Client: These are the two sequences I am starting from.
Target, a DUF167 domain-containing protein from Chaetomiaceae: MASRAIWYELAAKQAARNTLFLRCDITTGAPTSRQGIIAITEPAIKISVAAPARERRANHAVVKVLAEALNLRESNVQIIRGIKSRVKTFTAQGWWIDEPGEDRCLRRVLEYLEEARLNGGRRR
Starting binder, a nanobody: QVQLVESGGGLVQAGGSLRLSCAASGSNFSKLAFGWYRQAPGKQRELVAAIFASGLTFYADSVKGRFTLSRDNAKNTVYLQMNSLKPEDTAVYYCNVFSSGDYWGQGTQVTVSS

Structure prediction before any mutation:
């Protein structure tokens, strides 16, 4: 089951890669100790970043949080909607997203996000 | 941290229902996500359903529409309502903190006869 916060699209015939979509609700200017994934909710993944409410800095900080949580390189995570908005949509791509099985992918996304939420947004 | 005890399993005829309970002890229940998993003989353990602190739920395709997961933070308990049971649902069912993989209880056996 995909949520309104997390959904998955199989590769279009010419597009070649599966794509994960993440709708996020961003709080800026948080203390550094509270930066990370705050909640996984039906409408959005709630994320706090220490970066100020400045477009490029906030967006880049969220890319870093998501890439770390999902075990992806930052270059694999891109903002596609809401560049100037608190609610933003990101895409992610990577080897484990390309593997067949939507349920398997969504389960792994949820596992990674929950682990990051509990561990303050850092995984090794 | 959190210790979990599964109960509510049993023998039931196909088409029947069971309600599994997962009683948690320890702190932080209301802040955690929980999953129900199952393991049939000779198969790997699989996630059946998960419920997050927010109330967001996830269900495996094989149980969608038949199983309902809920939580009661006042009783530190997670419930799995299983309706329209099939022989394929026969397994030992385990409750765990979602994303925890290290510690498993004894589980509760669910057997669905045809």
Where does the binder sit, and how far can the answers be trusted?

Consultant: Residues are counted straight along each chain, not by an antibody numbering scheme. The binder covers a target helix that includes Asp103, Arg107, Leu110, Glu111, Glu114 and Arg117, plus a neighboring strand with Ile40 and Thr41, and Glu42 just beyond it. The surface is mixed: Ile40 and Leu110 are greasy, while most of the helix residues around them are charged. All three of the binder's variable loops (CDR1, CDR2 and CDR3) take part, with some help from the framework. Every verdict on binding here comes from scoring interfaces in predicted structures, so nothing is measured.

Client: The first candidate changes three CDR2 residues of the starting design together: Ser54Met, Leu56Ile and Phe58Asn. How does it do?

Consultant: It ranks far worse, so the starting design remains the best design so far. There, Ser54 hydrogen-bonds to the backbone of target Ile40 and touches Thr41, Leu56 lies against Ile40, Thr41 and Glu42, and Phe58 covers Leu110. With the mutations, the prediction no longer settles on one way of binding, so there are no new contacts to trust. Losing the hydroxyl at 54 and the aromatic ring at 58 may both hurt, but the trio can't be pulled apart.

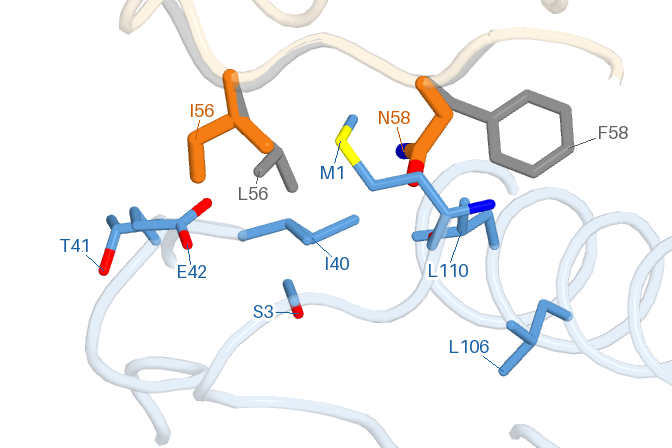
Leu56Ile and Phe58Asn near target residues Ile40, Thr41, Glu42 and Leu110, with old side chains gray, new ones orange and the target blue. The close-ups each come from a single predicted structure, whose polar contacts are dashed; the description keeps to bonds found in a majority of the models.

Client: Next is a single mutation in CDR1, Lys31Glu, which reverses a charge. What happens?

Consultant: It looks harmless: computed binding stays about level, and the mutation is not carried forward. Residue 31 holds target Arg117 through a hydrogen bond from its own backbone, both before and after the change. That probably explains the indifference, since the part that was swapped is not the part making the bond.

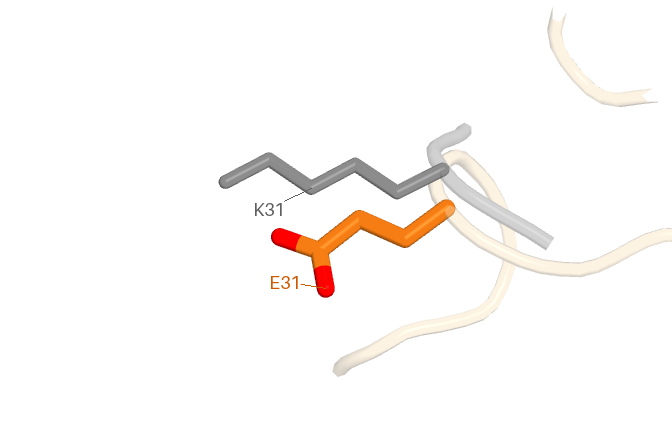
Lys31Glu in CDR1, with no target residue close enough to be drawn.

Client: What about Thr57Asn, one polar residue for another in CDR2?

Consultant: Predicted binding is far weaker, and the starting design stays in place. The contacts don't explain this. Thr57 has no steady contact with the target to lose, and with Asn57 the prediction gives no dependable placement of the binder. Position 57 may matter to the loop itself, but that is only a guess.

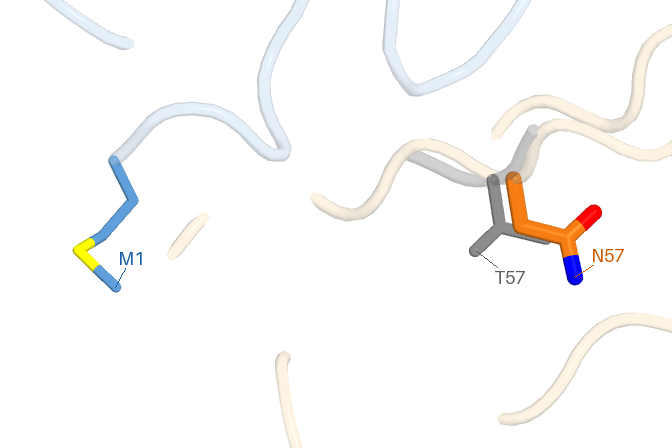
Thr57Asn in CDR2, with target residue Met1 drawn.

Client: Now Phe52Lys, also in CDR2. Does a positive charge work there?

Consultant: No, the predicted loss is large and the mutation is dropped. Phe52 sits against target Ile40, Leu110 and Glu114, and the Lys52 version has no reliable arrangement at the site. A charged chain is likely a poor replacement for an aromatic ring between two greasy residues, even with the acid of Glu114 close by.

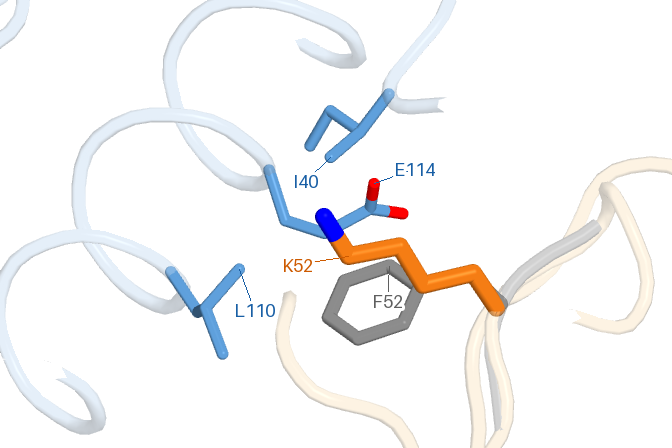
Phe52Lys laid onto the earlier design's placement, beside target residues Ile40, Leu110 and Glu114.

Client: The neighboring position gets Ala53Asp. What does that do?

Consultant: This one is predicted to be helpful, and it becomes the best design so far. Ala53 has no steady contact with the target, whereas Asp53 forms a salt bridge with target Arg117. The likely reason is simple charge pairing: an acid now faces a base where the small alanine offered nothing.

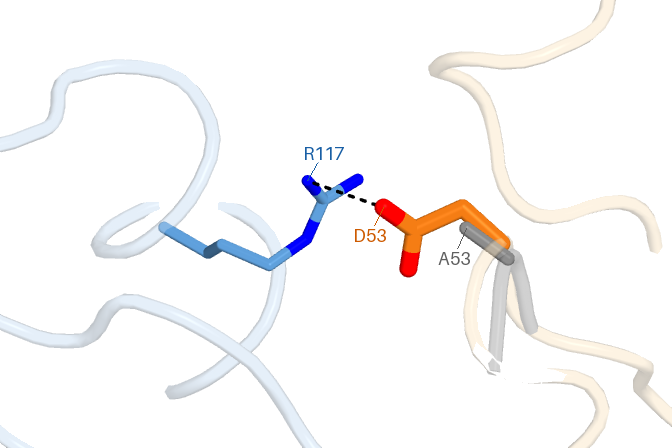
Ala53Asp in CDR2, facing target residue Arg117.

Client: With Asp53 in place, the next candidate tries Asp53Ser. Can a small polar residue do the same job?

Consultant: It ranks worse, by a plain margin, so Asp53 stays. The salt bridge to target Arg117 disappears, and Ser53 only grazes that residue. Since serine is polar but uncharged, the comparison suggests that the negative charge is what counts here.

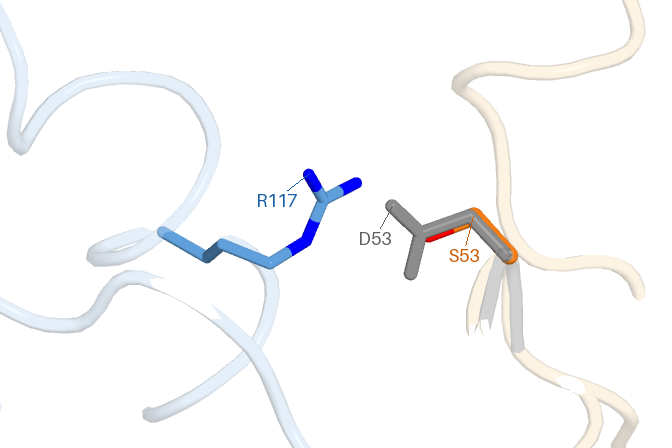
Asp53Ser in CDR2, with target residue Arg117 drawn.

Client: Then three CDR2 mutations at once: Phe52Arg, Ser54Tyr and Phe58Trp. How does that set fare?

Consultant: Computed binding goes down sharply, and the best design so far is unchanged. Three contacts are put at risk together: Phe52 against target Ile40, Leu110 and Glu114, Ser54 with its bond to the backbone of Ile40, and Phe58 against Leu110. No trustworthy arrangement replaces them. Phe52Arg may well contribute, since Phe52Lys, another positive charge, fails by itself. The shares of Tyr54 and Trp58 remain unknown.

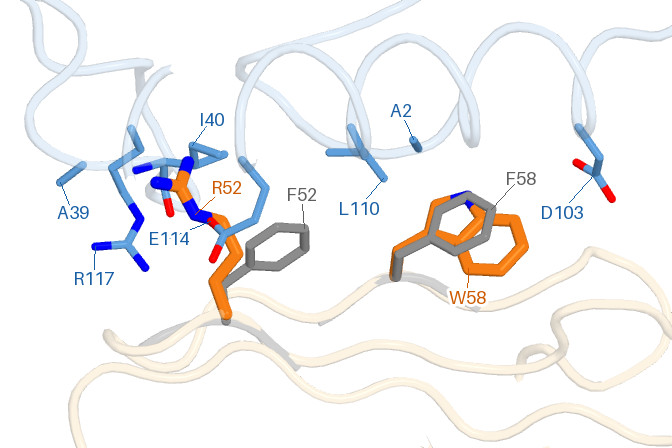
Phe52Arg and Phe58Trp laid onto the earlier design's placement, with target residues including Ile40, Asp103, Leu110 and Glu114.

Client: Moving to CDR3, what does Phe98Pro do?

Consultant: It is predicted to be very harmful, and Phe98 is kept. That ring rests against target Leu110, Glu111 and Glu114, in the middle of the helix. With Pro98 the model is unsure how the binder docks at all. Proline is smaller and has no aromatic ring, so it probably can't cover the same surface, and its rigidity may also disturb the loop.

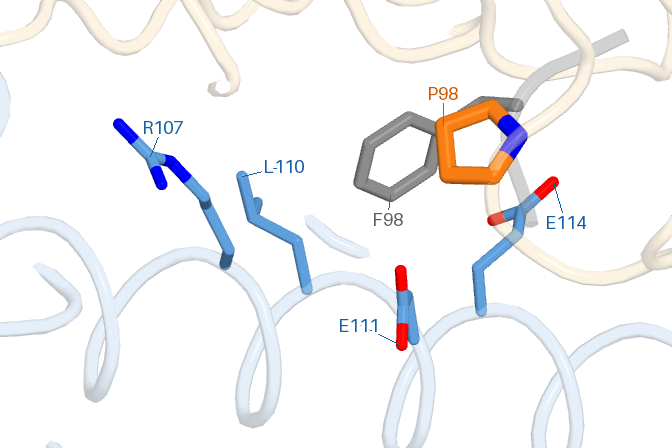
Phe98Pro in CDR3, near target residues Arg107, Leu110, Glu111 and Glu114.

Client: Another triple follows: Leu32Phe in CDR1 with Ser54Asp and Leu56Ile in CDR2. Where does it land?

Consultant: It lands far below the best design so far, which is retained. Leu32 only brushes target Glu114, Arg117 and Leu118, so the larger contacts at stake are those of Ser54 with Ile40 and Thr41, and of Leu56 with Ile40, Thr41 and Glu42. None can be followed into the variant, because its docking is not predicted with confidence. Nothing here isolates a culprit. Leu56Ile now appears in two failing groups, but it has never been tested alone.

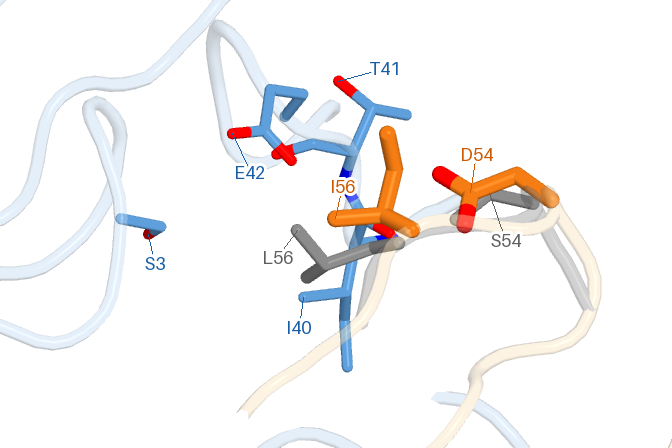
Ser54Asp and Leu56Ile laid onto the earlier design's placement, near target residues Ile40, Thr41 and Glu42.

Client: Back in CDR1, Ala33Ser adds a single hydroxyl. Is that a safe change?

Consultant: Not on this background: predicted binding is far weaker, and Ala33 stays. Alanine simply touches target Glu114, while Ser33 gains a hydrogen bond to it, which ought to look like an improvement. However, the whole binder shifts on the target at the same time. The listed contacts don't say why the result is so poor.

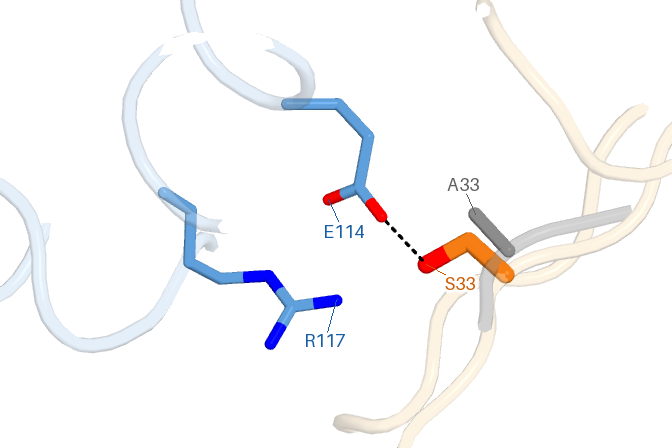
Ala33Ser in CDR1, near target residues Glu114 and Arg117.

Client: Next is Ser99Thr in CDR3, which keeps the hydroxyl and adds a methyl group. Any effect?

Consultant: Essentially none; the candidate ranks level and is not adopted. Ser99 hydrogen-bonds to the backbone of target Glu111 and touches that residue. Thr99 loses the bond but lies against both Glu111 and Glu114. The extra contact may roughly offset the lost bond.

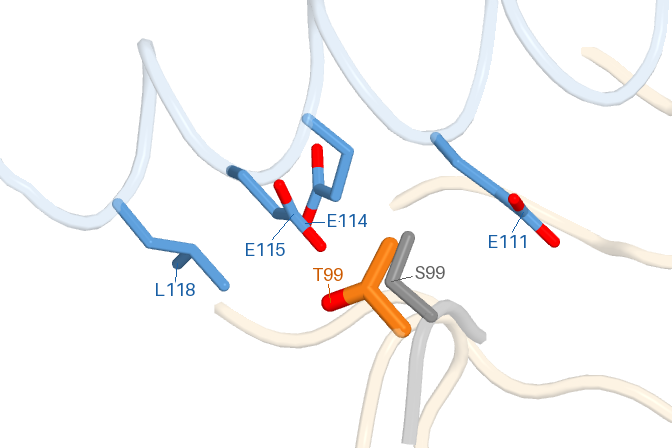
Ser99Thr in CDR3, near target residues Glu111, Glu114, Glu115 and Leu118.

Client: Leu56Phe puts an aromatic ring at a CDR2 position that has so far changed only in groups. What is the result?

Consultant: Computed binding goes up, and this becomes the best design so far, carrying Asp53 and Phe56. Leu56 already covers target Ile40, Thr41 and Glu42; Phe56 keeps all three and reaches Leu110 as well. A larger greasy side chain probably suits this patch better. One possible cost appears elsewhere, as Asp53 now lies near target Glu114, which is also negative.

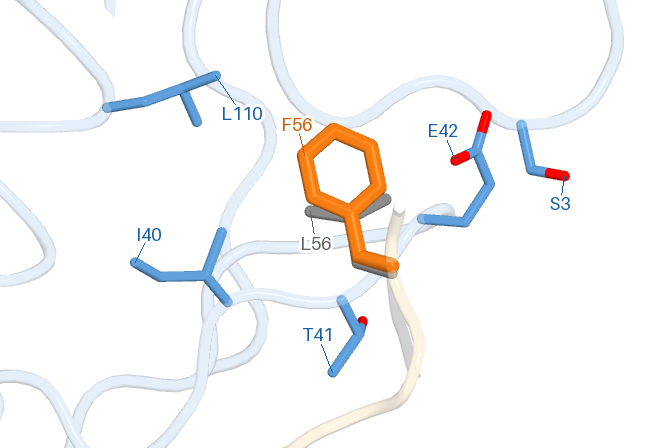
Leu56Phe in CDR2, near target residues Ile40, Thr41, Glu42 and Leu110.

Client: The next candidate combines Ala33Ser in CDR1 with Ser99Gly and Gly101Arg in CDR3. How does the trio rank?

Consultant: It ranks better, and all three mutations are carried forward. Ser33 now hydrogen-bonds to target Glu114 while still touching it. Gly99 makes only glancing contact with the helix, much as Ser99 does. Arg101 lies against target Arg124, where Gly101 reaches nothing, though two positive residues are not an obvious source of attraction.

The framework changes too. Tyr37 gains a hydrogen bond to target Glu111, Glu46 a salt bridge with Arg107, and the backbone of Leu47 a hydrogen bond to Arg107. Asp53 is no longer crowded by Glu114, while Leu32 loses Leu118 and Phe56 loses Leu110. The new polar contacts may account for the gain, but no single mutation can claim it. Ala33Ser alone does badly on an earlier background, so its effect seems to depend on its surroundings.

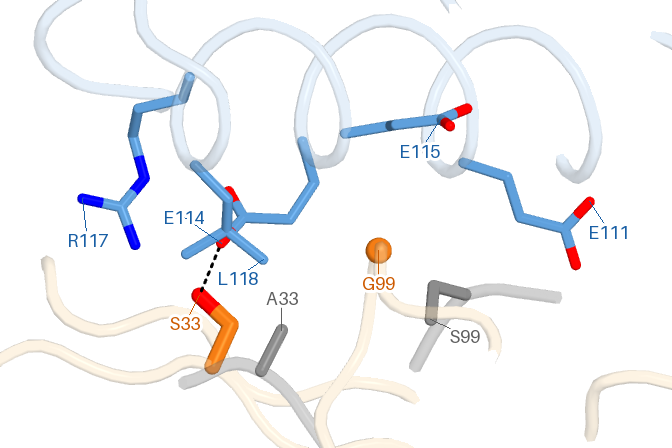
Ala33Ser and Ser99Gly near target residues Glu111, Glu114, Glu115, Arg117 and Leu118.

Client: On that design, what does Phe58Lys in CDR2 do?

Consultant: It brings a large predicted loss, so Phe58 remains. In the best design so far, Phe58 lies against target Arg107 and Leu110. The Lys58 version docks differently: the lysine pairs with target Asp98 and touches Trp95, but also sits near Arg17, another positive charge. Lysine is probably a poor partner for the original spot, which offers a base and a greasy leucine.

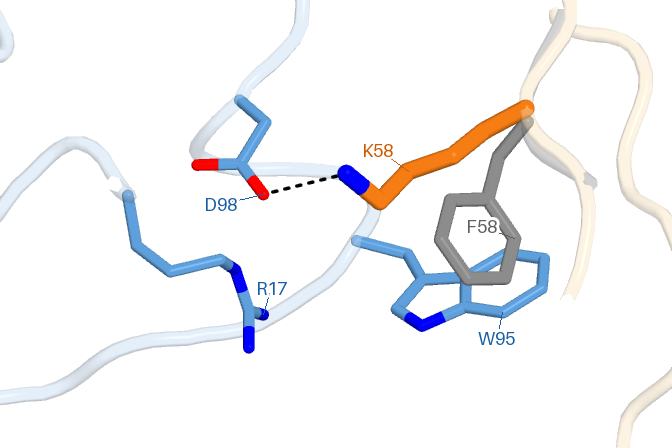
Phe58Lys, with the old binder laid onto the new placement and target residues Arg17, Trp95 and Asp98 drawn.

Client: Ser54Thr is a gentler change in CDR2. Does it matter?

Consultant: Hardly; it appears harmless, with predicted binding about equal, and Ser54 is kept. Thr54 retains both the hydrogen bond to the backbone of target Ile40 and the contact with Thr41. Both residues carry a hydroxyl, which is likely why they are interchangeable here.

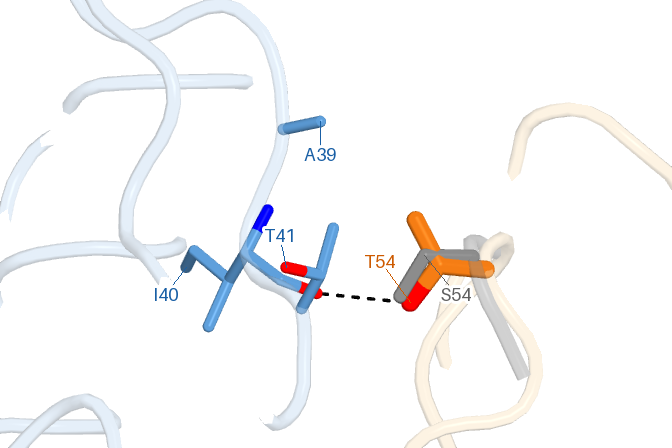
Ser54Thr in CDR2, near target residues Ala39, Ile40 and Thr41.

Client: Since target Glu114 is acidic, what about Ser33Arg in CDR1?

Consultant: Despite the opposite charges, it ranks far worse, and Ser33 stays. Serine both hydrogen-bonds to and touches Glu114, but no dependable docking is predicted with Arg33. The much longer side chain may be too big for this spot, which would outweigh any charge attraction.

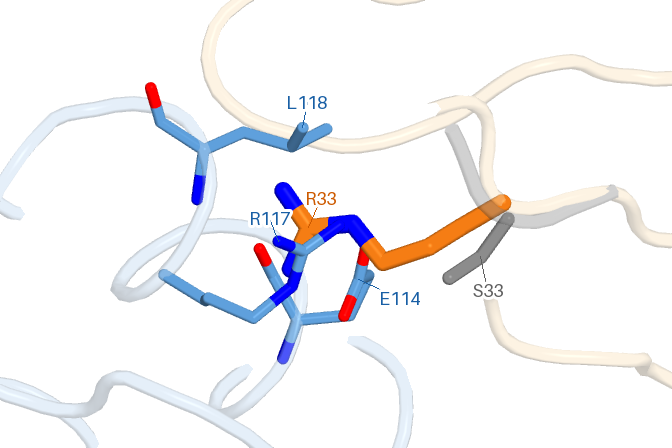
Ser33Arg laid onto the earlier design's placement, near target residues Glu114, Arg117 and Leu118.

Client: And Phe56Lys, which replaces the CDR2 ring with a charged chain?

Consultant: Predicted binding is much weaker, and Phe56 is retained. The ring covers target Ile40, Thr41 and Glu42, and the lysine version has no settled arrangement there. As at position 52, a nearby acid does not seem to make up for losing greasy cover.

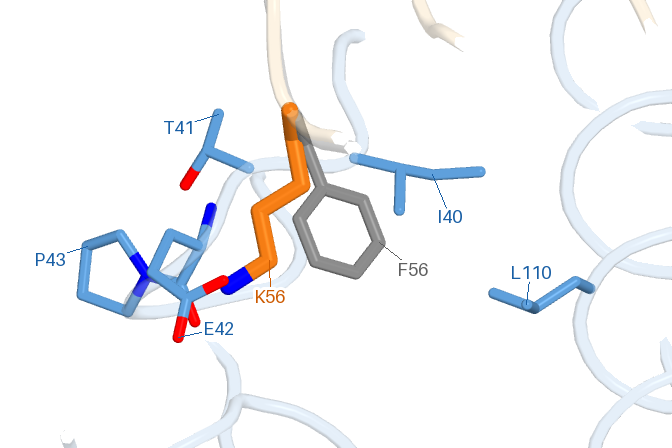
Phe56Lys laid onto the earlier design's placement, near target residues Ile40, Thr41, Glu42 and Leu110.

Client: Which design comes out on top, then?

Consultant: The overall best is the starting nanobody with Ala33Ser, Ala53Asp, Leu56Phe, Ser99Gly and Gly101Arg. It ranks far better than the start, and its predicted interface is confident.
Best design: QVQLVESGGGLVQAGGSLRLSCAASGSNFSKLSFGWYRQAPGKQRELVAAIFDSGFTFYADSVKGRFTLSRDNAKNTVYLQMNSLKPEDTAVYYCNVFGSRDYWGQGTQVTVSS

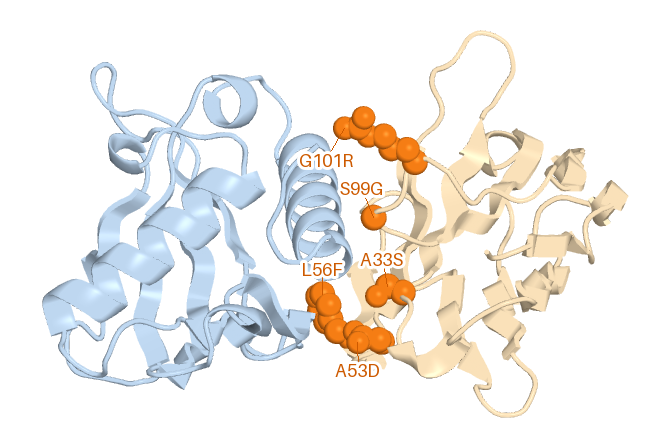
The whole final complex, with the target pale blue, the binder pale orange and the side chains that differ from the start shown as orange spheres.

Client: So what does this target want from a binder?

Consultant: The predictions favor a greasy, aromatic core set within well-placed charges. Phe52, Phe56 and Phe98 cover the patch around target Ile40 and Leu110, and Phe58 adds cover over Arg107 and Leu110. Lysine fails at 52, 56 and 58, and proline fails at 98, so those four positions are best kept aromatic. Tryptophan at 58 is tested only within a failing group, so it remains open.

Position 53 favors an acid facing target Arg117; alanine and serine both rank lower. Position 54 favors a small side chain with a hydroxyl, and serine and threonine do equally well. Methionine, tyrosine and aspartate there appear only in failing groups.

Position 33 needs care. Arginine is predicted to be harmful, and serine helps only as part of the trio with Gly99 and Arg101, so those three are safest treated as a set. The framework bonds from Tyr37 to target Glu111 and from Glu46 to Arg107 arrive with that set and seem worth preserving.

Position 31 tolerates a charge reversal because its backbone makes the contact, at least on the starting design. Thr57 is better left alone, although its contacts don't show why. Above all, the predictions warn against placing a positive charge in the greasy patch merely because an acid lies nearby.